# Fitting a nanobody to a Photorhabdus tail fiber domain

The surface this nanobody covered was a patch of strands and flanking loops, with nonpolar side chains lying among polar and charged ones. It belongs to the target, a putative tail fiber protein from Photorhabdus that contains a gp53-like C-terminal domain.

Target sequence: MNNKSDEDLELFGIASWREDNAPQVIQQWGIVTRVADKTPVLFPRPFPNACYNVQLTLKAVDDNGYDVASVRAENVSASGFTYCAGEGEIVAFWFAIGS

Starting nanobody: QWQLVESGGGLVQAGGSLRLSCTASGFKYENSYRGWYRQTAGNEREWVAFIQNEQDINYADSVKGRFTISRDNAKNTVYLQMNSLKPEDTAVYYCAAWVNAGDMQVAVTMYWGQGTPVTVSS

A model of the two together, with the target as the first chain:
Amino acid sequence: MNNKSDEDLELFGIASWREDNAPQVIQQWGIVTRVADKTPVLFPRPFPNACYNVQLTLKAVDDNGYDVASVRAENVSASGFTYCAGEGEIVAFWFAIGS
Amino acid sequence: QWQLVESGGGLVQAGGSLRLSCTASGFKYENSYRGWYRQTAGNEREWVAFIQNEQDINYADSVKGRFTISRDNAKNTVYLQMNSLKPEDTAVYYCAAWVNAGDMQVAVTMYWGQGTPVTVSS
Repeated sequence: MNNKSDEDLELFGIASWREDNAPQVIQQWGIVTRVADKTPVLFPRPFPNACYNVQLTLKAVDDNGYDVASVRAENVSASGFTYCAGEGEIVAFWFAIGS
Repeated sequence: QWQLVESGGGLVQAGGSLRLSCTASGFKYENSYRGWYRQTAGNEREWVAFIQNEQDINYADSVKGRFTISRDNAKNTVYLQMNSLKPEDTAVYYCAAWVNAGDMQVAVTMYWGQGTPVTVSS
């Protein structure tokens, strides 16, 4: 049963493809809203083998007049990562690639 | 329906130990990130520890070497063993769970416990 609205599907997703004799390439994406200095992110589905890379782009910022540009993805695993952010780095887009 | 219940908080002298427990109901345990946060008056919650599985455990620098997080999937329970406690560890401790519910669920639902107070006297 699909309980997600079309809006939710636009904000989160997973796509994959495979060439002959190669590992499946899996792309996943979403949004994270900060709950504290560290916020875990679970991928919609764990990568079967590994997450190779996570990219972050700030979506919503409350900077109070200081630089807000040091967000990080830490503890990257097949199941997720940790969004590390200061108080002004409220929301980020994330994109992950692996297999 | 989804519920986290913490226990094990209390008053302890500096240098002492406490073991916090967080039992969850209403979701599958193997598809969750579990963790602990703590909060002092007037401050936002700060992260303490996360566990996905035995090979995916992380701690805040301020607690490394003193605190140990573990999980018992059969009991759907996460533990925080707090040793060598300092007055600075005084806070309300919250457990948290991030759960991916449903087949086509692309968003993760987050749950908080009610909090368990810990006071470390000098």

Every structure and outcome here was computed, and none was measured at the bench. Numbering is sequential along each chain, with no antibody scheme applied, and residues belong to the binder unless marked as the target's.

In the starting model, Y33 of CDR1, F50 of CDR2 and W98 of CDR3 gathered around target P40, while Y33 and V108 rested on target L42. The framework also took part: Y37 and W47 hydrogen-bonded to target K38 and D37 respectively, and E44 formed a salt bridge with target R34. Each variant was built on, and compared with, the best design so far, called the parent sequence.

## 1. Y33→E + W98→R + V108→T

When Y33→E + W98→R + V108→T was made, predicted binding went down sharply. The old side chains had covered target P40 and L42, and the variant could not be placed reliably. Burying charged or polar groups against nonpolar residues strips away their water with little in return, which probably contributed.

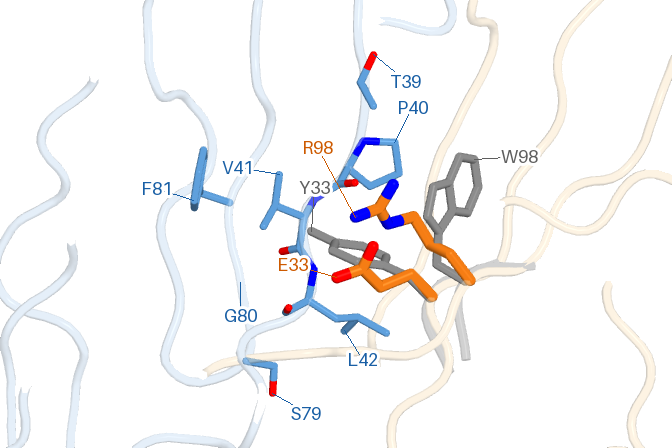
Y33→E + W98→R laid onto the parent's pose near target P40 and L42, with old side chains gray, new ones orange and target residues blue. Only one of the repeated predictions is pictured each time, with dashes for its possible hydrogen bonds; the text follows the consensus of the predictions, so the two can differ.

## 2. Q52→N + N100→V + Q105→Y

The predicted effect of Q52→N + N100→V + Q105→Y on binding was detrimental. N100 had hydrogen-bonded to the backbone of target P44, whereas both glutamines only grazed the surface. A valine side chain cannot make such a bond, but with no dependable pose for the variant, that explanation remained tentative.

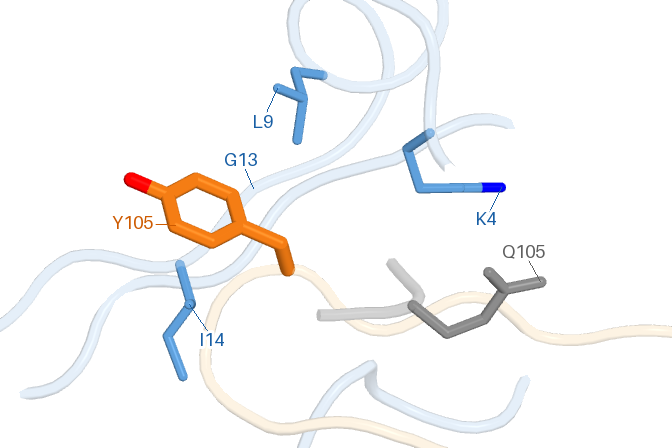
Q105→Y laid onto the parent's pose, with target K4, L9, G13 and I14.

## 3. F50→S + D103→Y + Q105→I

F50→S + D103→Y + Q105→I was annotated as strongly affinity-reducing in the prediction, and no clear pose emerged. F50 had lain against target K38 and P40, while D103 and Q105 made little or no contact. Trading a broad ring for a small hydroxyl group was therefore the likeliest cause.

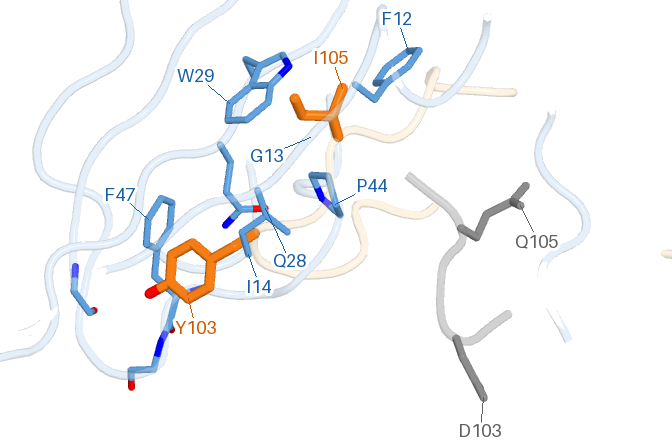
D103→Y + Q105→I laid onto the parent's pose, with target F12, W29, P44 and F47.

## 4. Y33→K + F50→R

The Y33→K + F50→R change badly hurt predicted binding. Two rings that had shared target P40 became flexible, positively charged chains, and the model found no convincing placement. Both the lost packing and repulsion from nearby target K38 could have mattered.

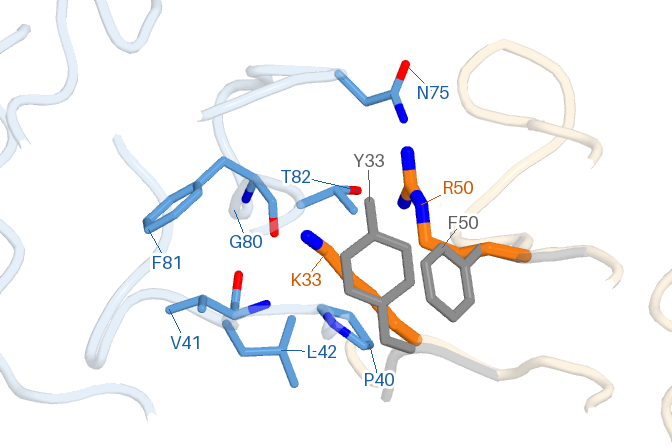
Y33→K + F50→R superimposed on the parent's pose, with target P40, L42 and T82.

## 5. S32→F + F50→I + D56→T

With S32→F + F50→I + D56→T in place, modelled binding fell steeply. In the parent sequence, S32 had brushed target L42, F50 had covered target K38 and P40, and D56 had hydrogen-bonded to target S77. The new contacts were uncertain. Isoleucine is nonpolar but branched, so it may have been a poor substitute for a flat ring.

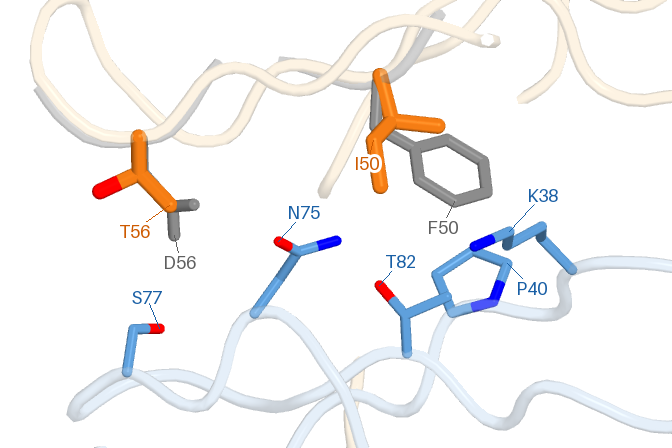
F50→I + D56→T laid onto the parent's pose, with target K38, P40 and S77.

## 6. Y33→P + F50→Y

The computed effect of Y33→P + F50→Y on binding was severely detrimental. Both original rings had touched target P40, and the variant had no trustworthy pose. Proline restricts the backbone and removes its amide hydrogen, while tyrosine adds a hydroxyl that needs a partner. Either could have disturbed the fit.

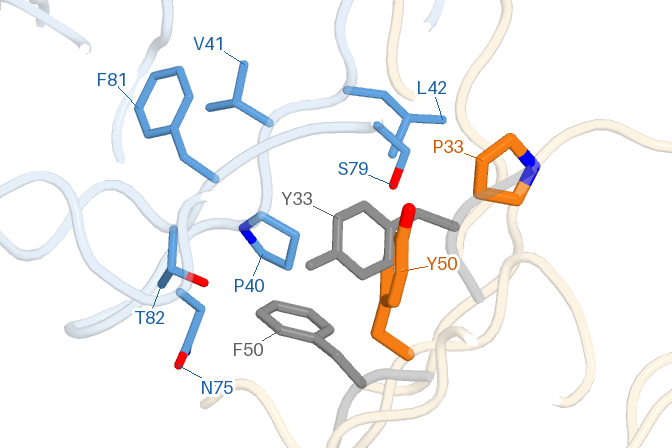
Y33→P + F50→Y with target P40, L42, N75 and T82.

## 7. F50→R + D103→S + Q105→I

The prediction marked F50→R + D103→S + Q105→I as greatly affinity-reducing and left the binder's position unresolved. As in variant 3, only F50 among the replaced residues had made substantial contact, so suspicion again fell on losing its ring from target K38 and P40.

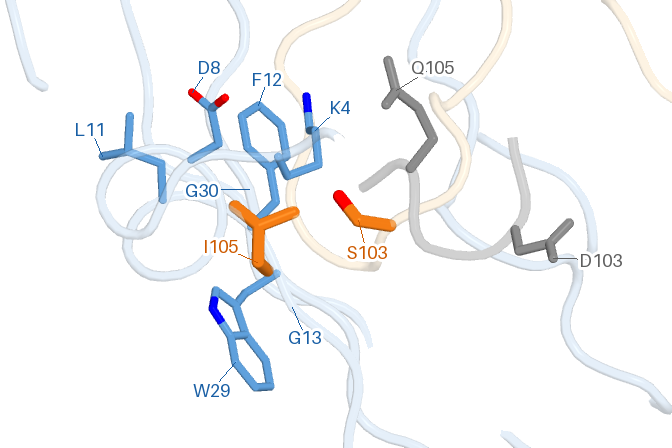
D103→S + Q105→I superimposed on the parent's pose, with target K4, D8, F12 and W29.

## 8. N31→K + S32→M + D103→G

The N31→K + S32→M + D103→G change was predicted to hurt binding heavily. N31 and S32 had only skimmed target L42, and D103 had no regular partner, yet the variant could not be positioned with confidence. The contacts did not explain this loss.

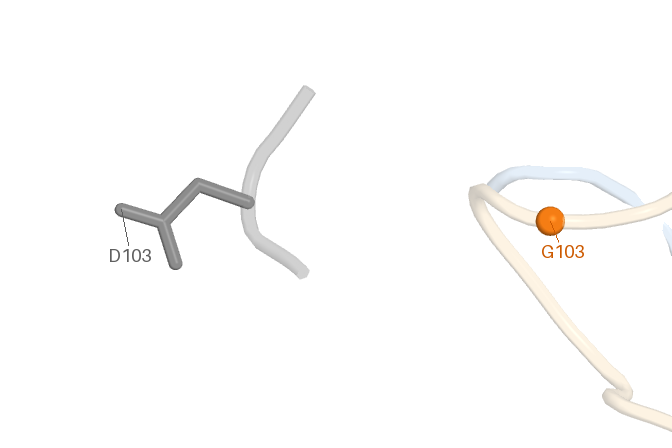
D103→G laid onto the parent's pose, with no target residue near enough to draw.

## 9. Y33→V + V108→Q + M110→L

When Y33→V + V108→Q + M110→L was made, predicted binding went up, and this variant became the parent sequence. V33 kept tyrosine's contacts with target P40 and L42, showing that they did not require a ring. Q108 exchanged packing against target L42 for a hydrogen bond to the backbone of target P40, and L110 touched target V35 more lightly than methionine had.

Elsewhere, Y37 gained contact with target V35 and F50 with target T39. A compact nonpolar residue at 33 may have let these neighbors settle closer, although no swap could be credited alone.

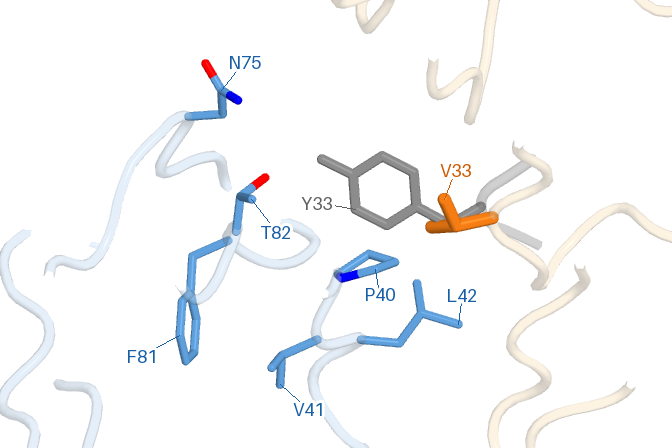
Y33→V with target P40, V41 and L42.

## 10. F50→Y + W98→L + L110→G

The effect of F50→Y + W98→L + L110→G on modelled binding was strongly detrimental. Y50 gained a hydrogen bond to target T82 and, like L98, still touched target P40, but it gave up target K38 and T39. G110 lost the light contact with target V35. The binder also shifted, and Q108 lost its backbone bond. One new hydrogen bond apparently could not repay these losses.

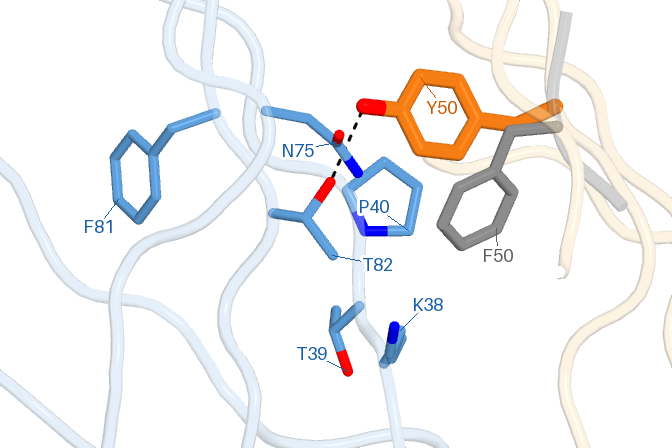
F50→Y with target K38, T39, P40 and T82.

## 11. N31→I + F50→M + Q108→V

N31→I + F50→M + Q108→V was computed to be sharply affinity-reducing, with no reliable pose. N31 had been marginal, but the other swaps removed the ring lying across target K38, T39 and P40 and the amide bonded to that proline's backbone. Valine at 108 had been tolerated in the starting design, which pointed tentatively toward F50→M.

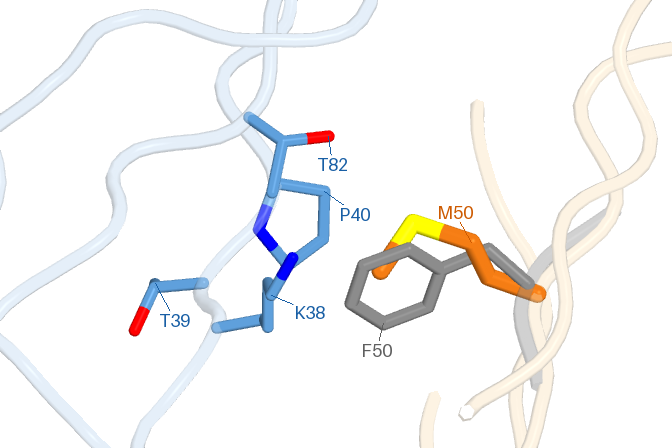
F50→M laid onto the parent's pose, with target K38, T39, P40 and T82.

## 12. S32→M + A107→T + Q108→R

The S32→M + A107→T + Q108→R change greatly hurt expected binding and left the pose uncertain. Of the old residues, only Q108 had a firm contact, its bond to the backbone of target P40. Arginine can also donate hydrogen bonds, but its length and charge may have fitted poorly. S32→M, shared with variant 8, was another suspect.

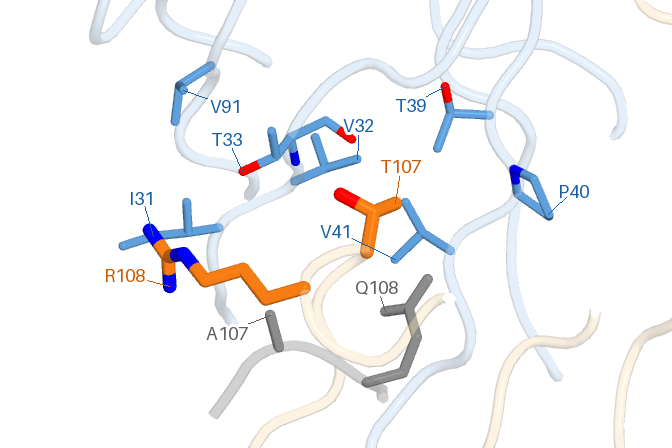
A107→T + Q108→R superimposed on the parent's pose, with target T33, T39, P40 and V41.

## 13. D56→S + D103→S

With D56→S + D103→S, predicted binding stayed about where it was, and the parent sequence was kept. D56 by now only brushed target S77, D103 had no lasting contact, and neither serine found one. M104 picked up target I14 without evident benefit. Both negative charges seemed dispensable.

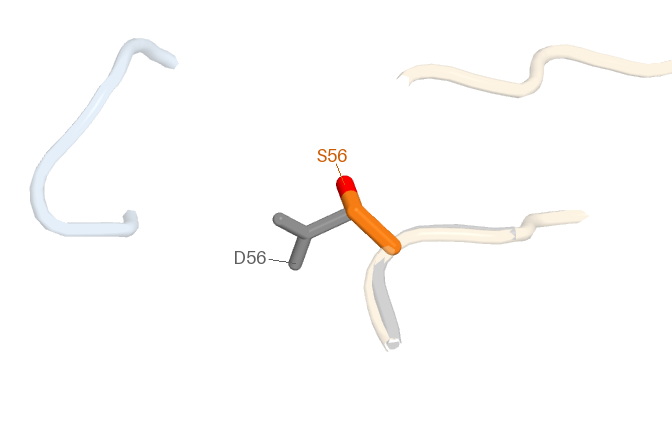
D56→S with the parent laid onto the new pose and no target residue close enough to draw.

## 14. W98→F + N100→L + M104→G

The predicted effect of W98→F + N100→L + M104→G on binding was favorable, and all three swaps entered the parent sequence. F98 retained target P40 and added target V35. N100 had touched target L42 and bonded to the backbone of target F43; leucine gave up that bond and lay against target L42 and P44.

G104 grazed target K4, where methionine had lacked a steady partner, and V106 gained target P44. Broader nonpolar coverage by CDR3 was a plausible reason for the joint gain.

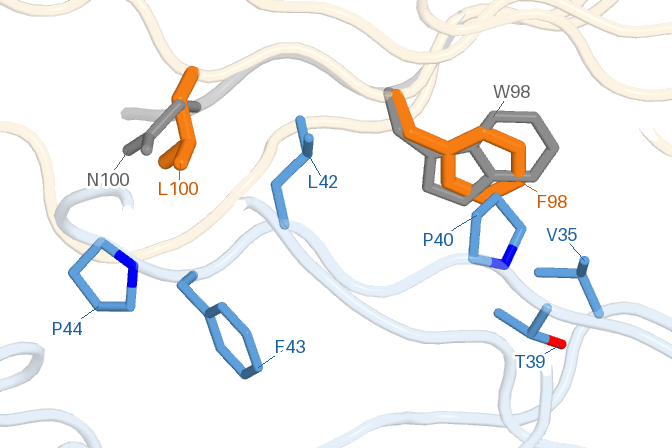
W98→F + N100→L with the parent laid onto the new pose, beside target V35, P40, L42 and P44.

## 15. Q52→N + F98→M + V99→W

The computed annotation for Q52→N + F98→M + V99→W was affinity-reducing. The shorter N52 lost glutamine's hydrogen bond to target S79. M98 left target V35 and lay along target P40, V41 and L42, while W99, despite its bulk, still only skimmed target L42. L110 gained target P40, but A107 lost target F12 and Q108 lost its bond to target P40. The extra packing seemingly did not offset the missing hydrogen bonds.

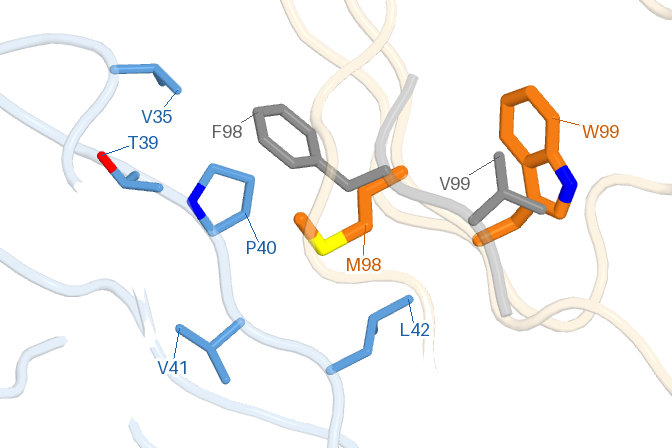
F98→M + V99→W with target V35, P40, V41 and L42.

## 16. N58→D + L100→N + V106→P

The N58→D + L100→N + V106→P change was roughly neutral for predicted binding and was not carried forward. D58 replaced packing against target N75 with a hydrogen bond. N100 regained its bond to the backbone of target F43, and positions 100 and 106 both let go of target P44, which instead made a backbone-to-backbone bond with G104. These trades may have cancelled out, a reason not to credit leucine alone for variant 14.

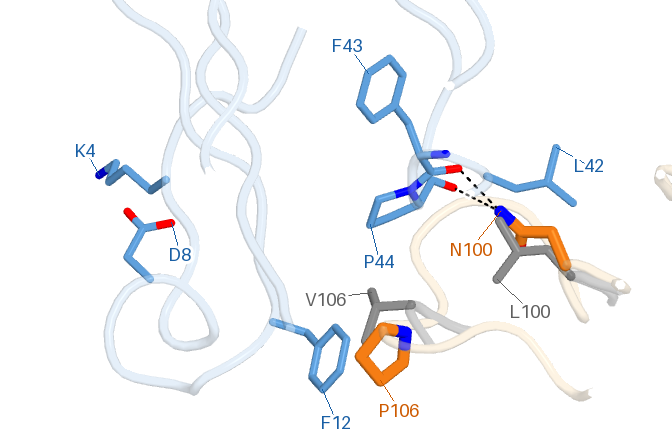
L100→N + V106→P with target F12, L42, F43 and P44.

## 17. F50→A + F98→Y + V106→M

When F50→A + F98→Y + V106→M was made, computed binding dropped steeply and no credible pose remained. Alanine is too small to replace a ring over target K38 and P40. The hydroxyl added at 98, near target V35 and P40, or the longer chain at 106, near target F12 and P44, may have added to the cost.

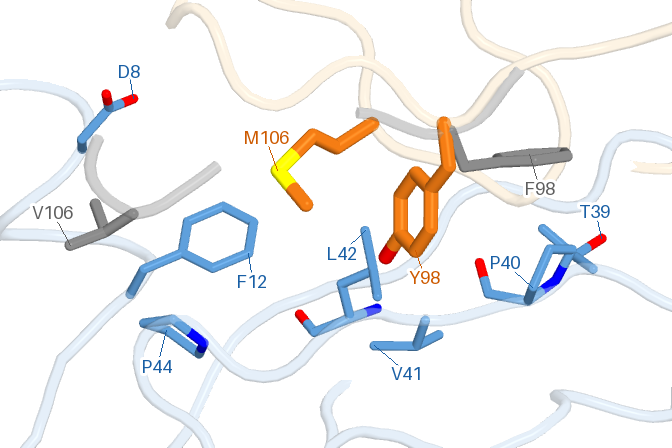
F98→Y + V106→M laid onto the parent's pose, with target F12, P40, L42 and P44.

## 18. N58→D + F98→Y + Q108→R

The effect of N58→D + F98→Y + Q108→R on predicted binding was highly detrimental, and the new contacts could not be trusted. N58→D had been tolerated in variant 16, making the other swaps likelier causes. Tyrosine brought a polar group toward target V35 and P40, and arginine replaced a glutamine that now bonded to the backbone of both target P40 and L42.

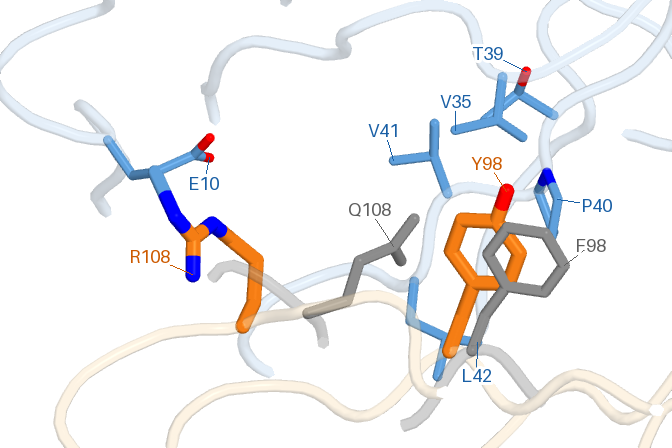
F98→Y + Q108→R with target V35, T39, P40 and L42.

## 19. D56→R + L110→V

D56→R + L110→V was predicted to be affinity-enhancing, and both swaps were kept. D56 had merely brushed target S77 and S79. The longer arginine donated hydrogen bonds to the backbone of target V41 and F81 and rested against target G80 and F81. V110, like leucine, hardly reached target V35. The contacts suggested that R56 supplied the gain, though it was never tested alone.

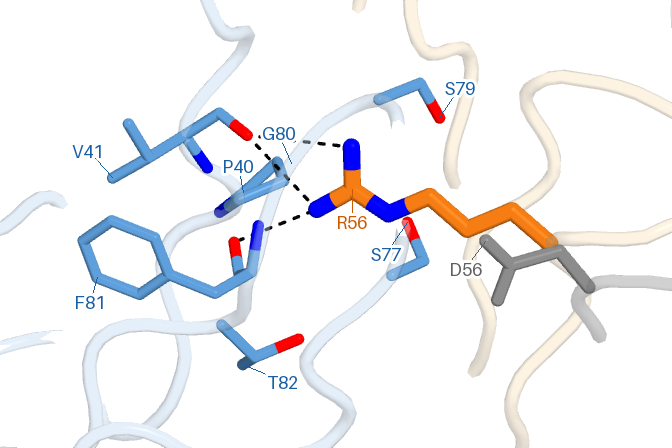
D56→R with target V41, S77, S79, G80 and F81.

## The resulting design and what the target wants

Variant 19 was the best design overall, with predicted binding far better than the start's, although confidence in its modelled interface was only moderate. It carried Y33→V + D56→R + W98→F + N100→L + M104→G + V108→Q + M110→V.

Final sequence: QWQLVESGGGLVQAGGSLRLSCTASGFKYENSVRGWYRQTAGNEREWVAFIQNEQRINYADSVKGRFTISRDNAKNTVYLQMNSLKPEDTAVYYCAAFVLAGDGQVAQTVYWGQGTPVTVSS

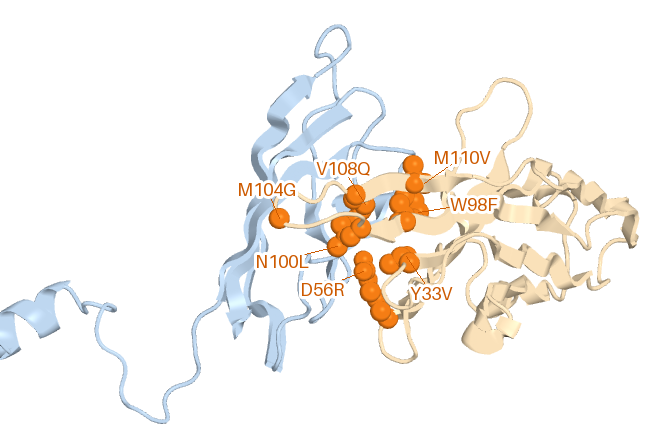
The final complex, with the target pale blue, the binder pale orange and side chains that differ from the start as orange spheres.

The predictions favored a nonpolar center over target V35, P40, L42 and P44: compact valine at 33, phenylalanine at 50 and 98, and leucine at 100, where asparagine also seemed workable. Beside these, the unchanged framework residues Y37, E44, W47 and W112 held the stretch from target R34 to K38.

Around that center, the predictions favored hydrogen-bond donors long enough to reach the target's backbone, namely glutamine at 108 and arginine at 56. Q52 and N58 added bonds to target S79 and N75.

Because swaps always came in groups, the cautions are inferences. The predictions most consistently favored keeping F50, since every variant that replaced it fared far worse, even with tyrosine. They also favored avoiding charge or proline at 33, charge or a hydroxyl at 98, bulky residues at 32, and arginine at 108.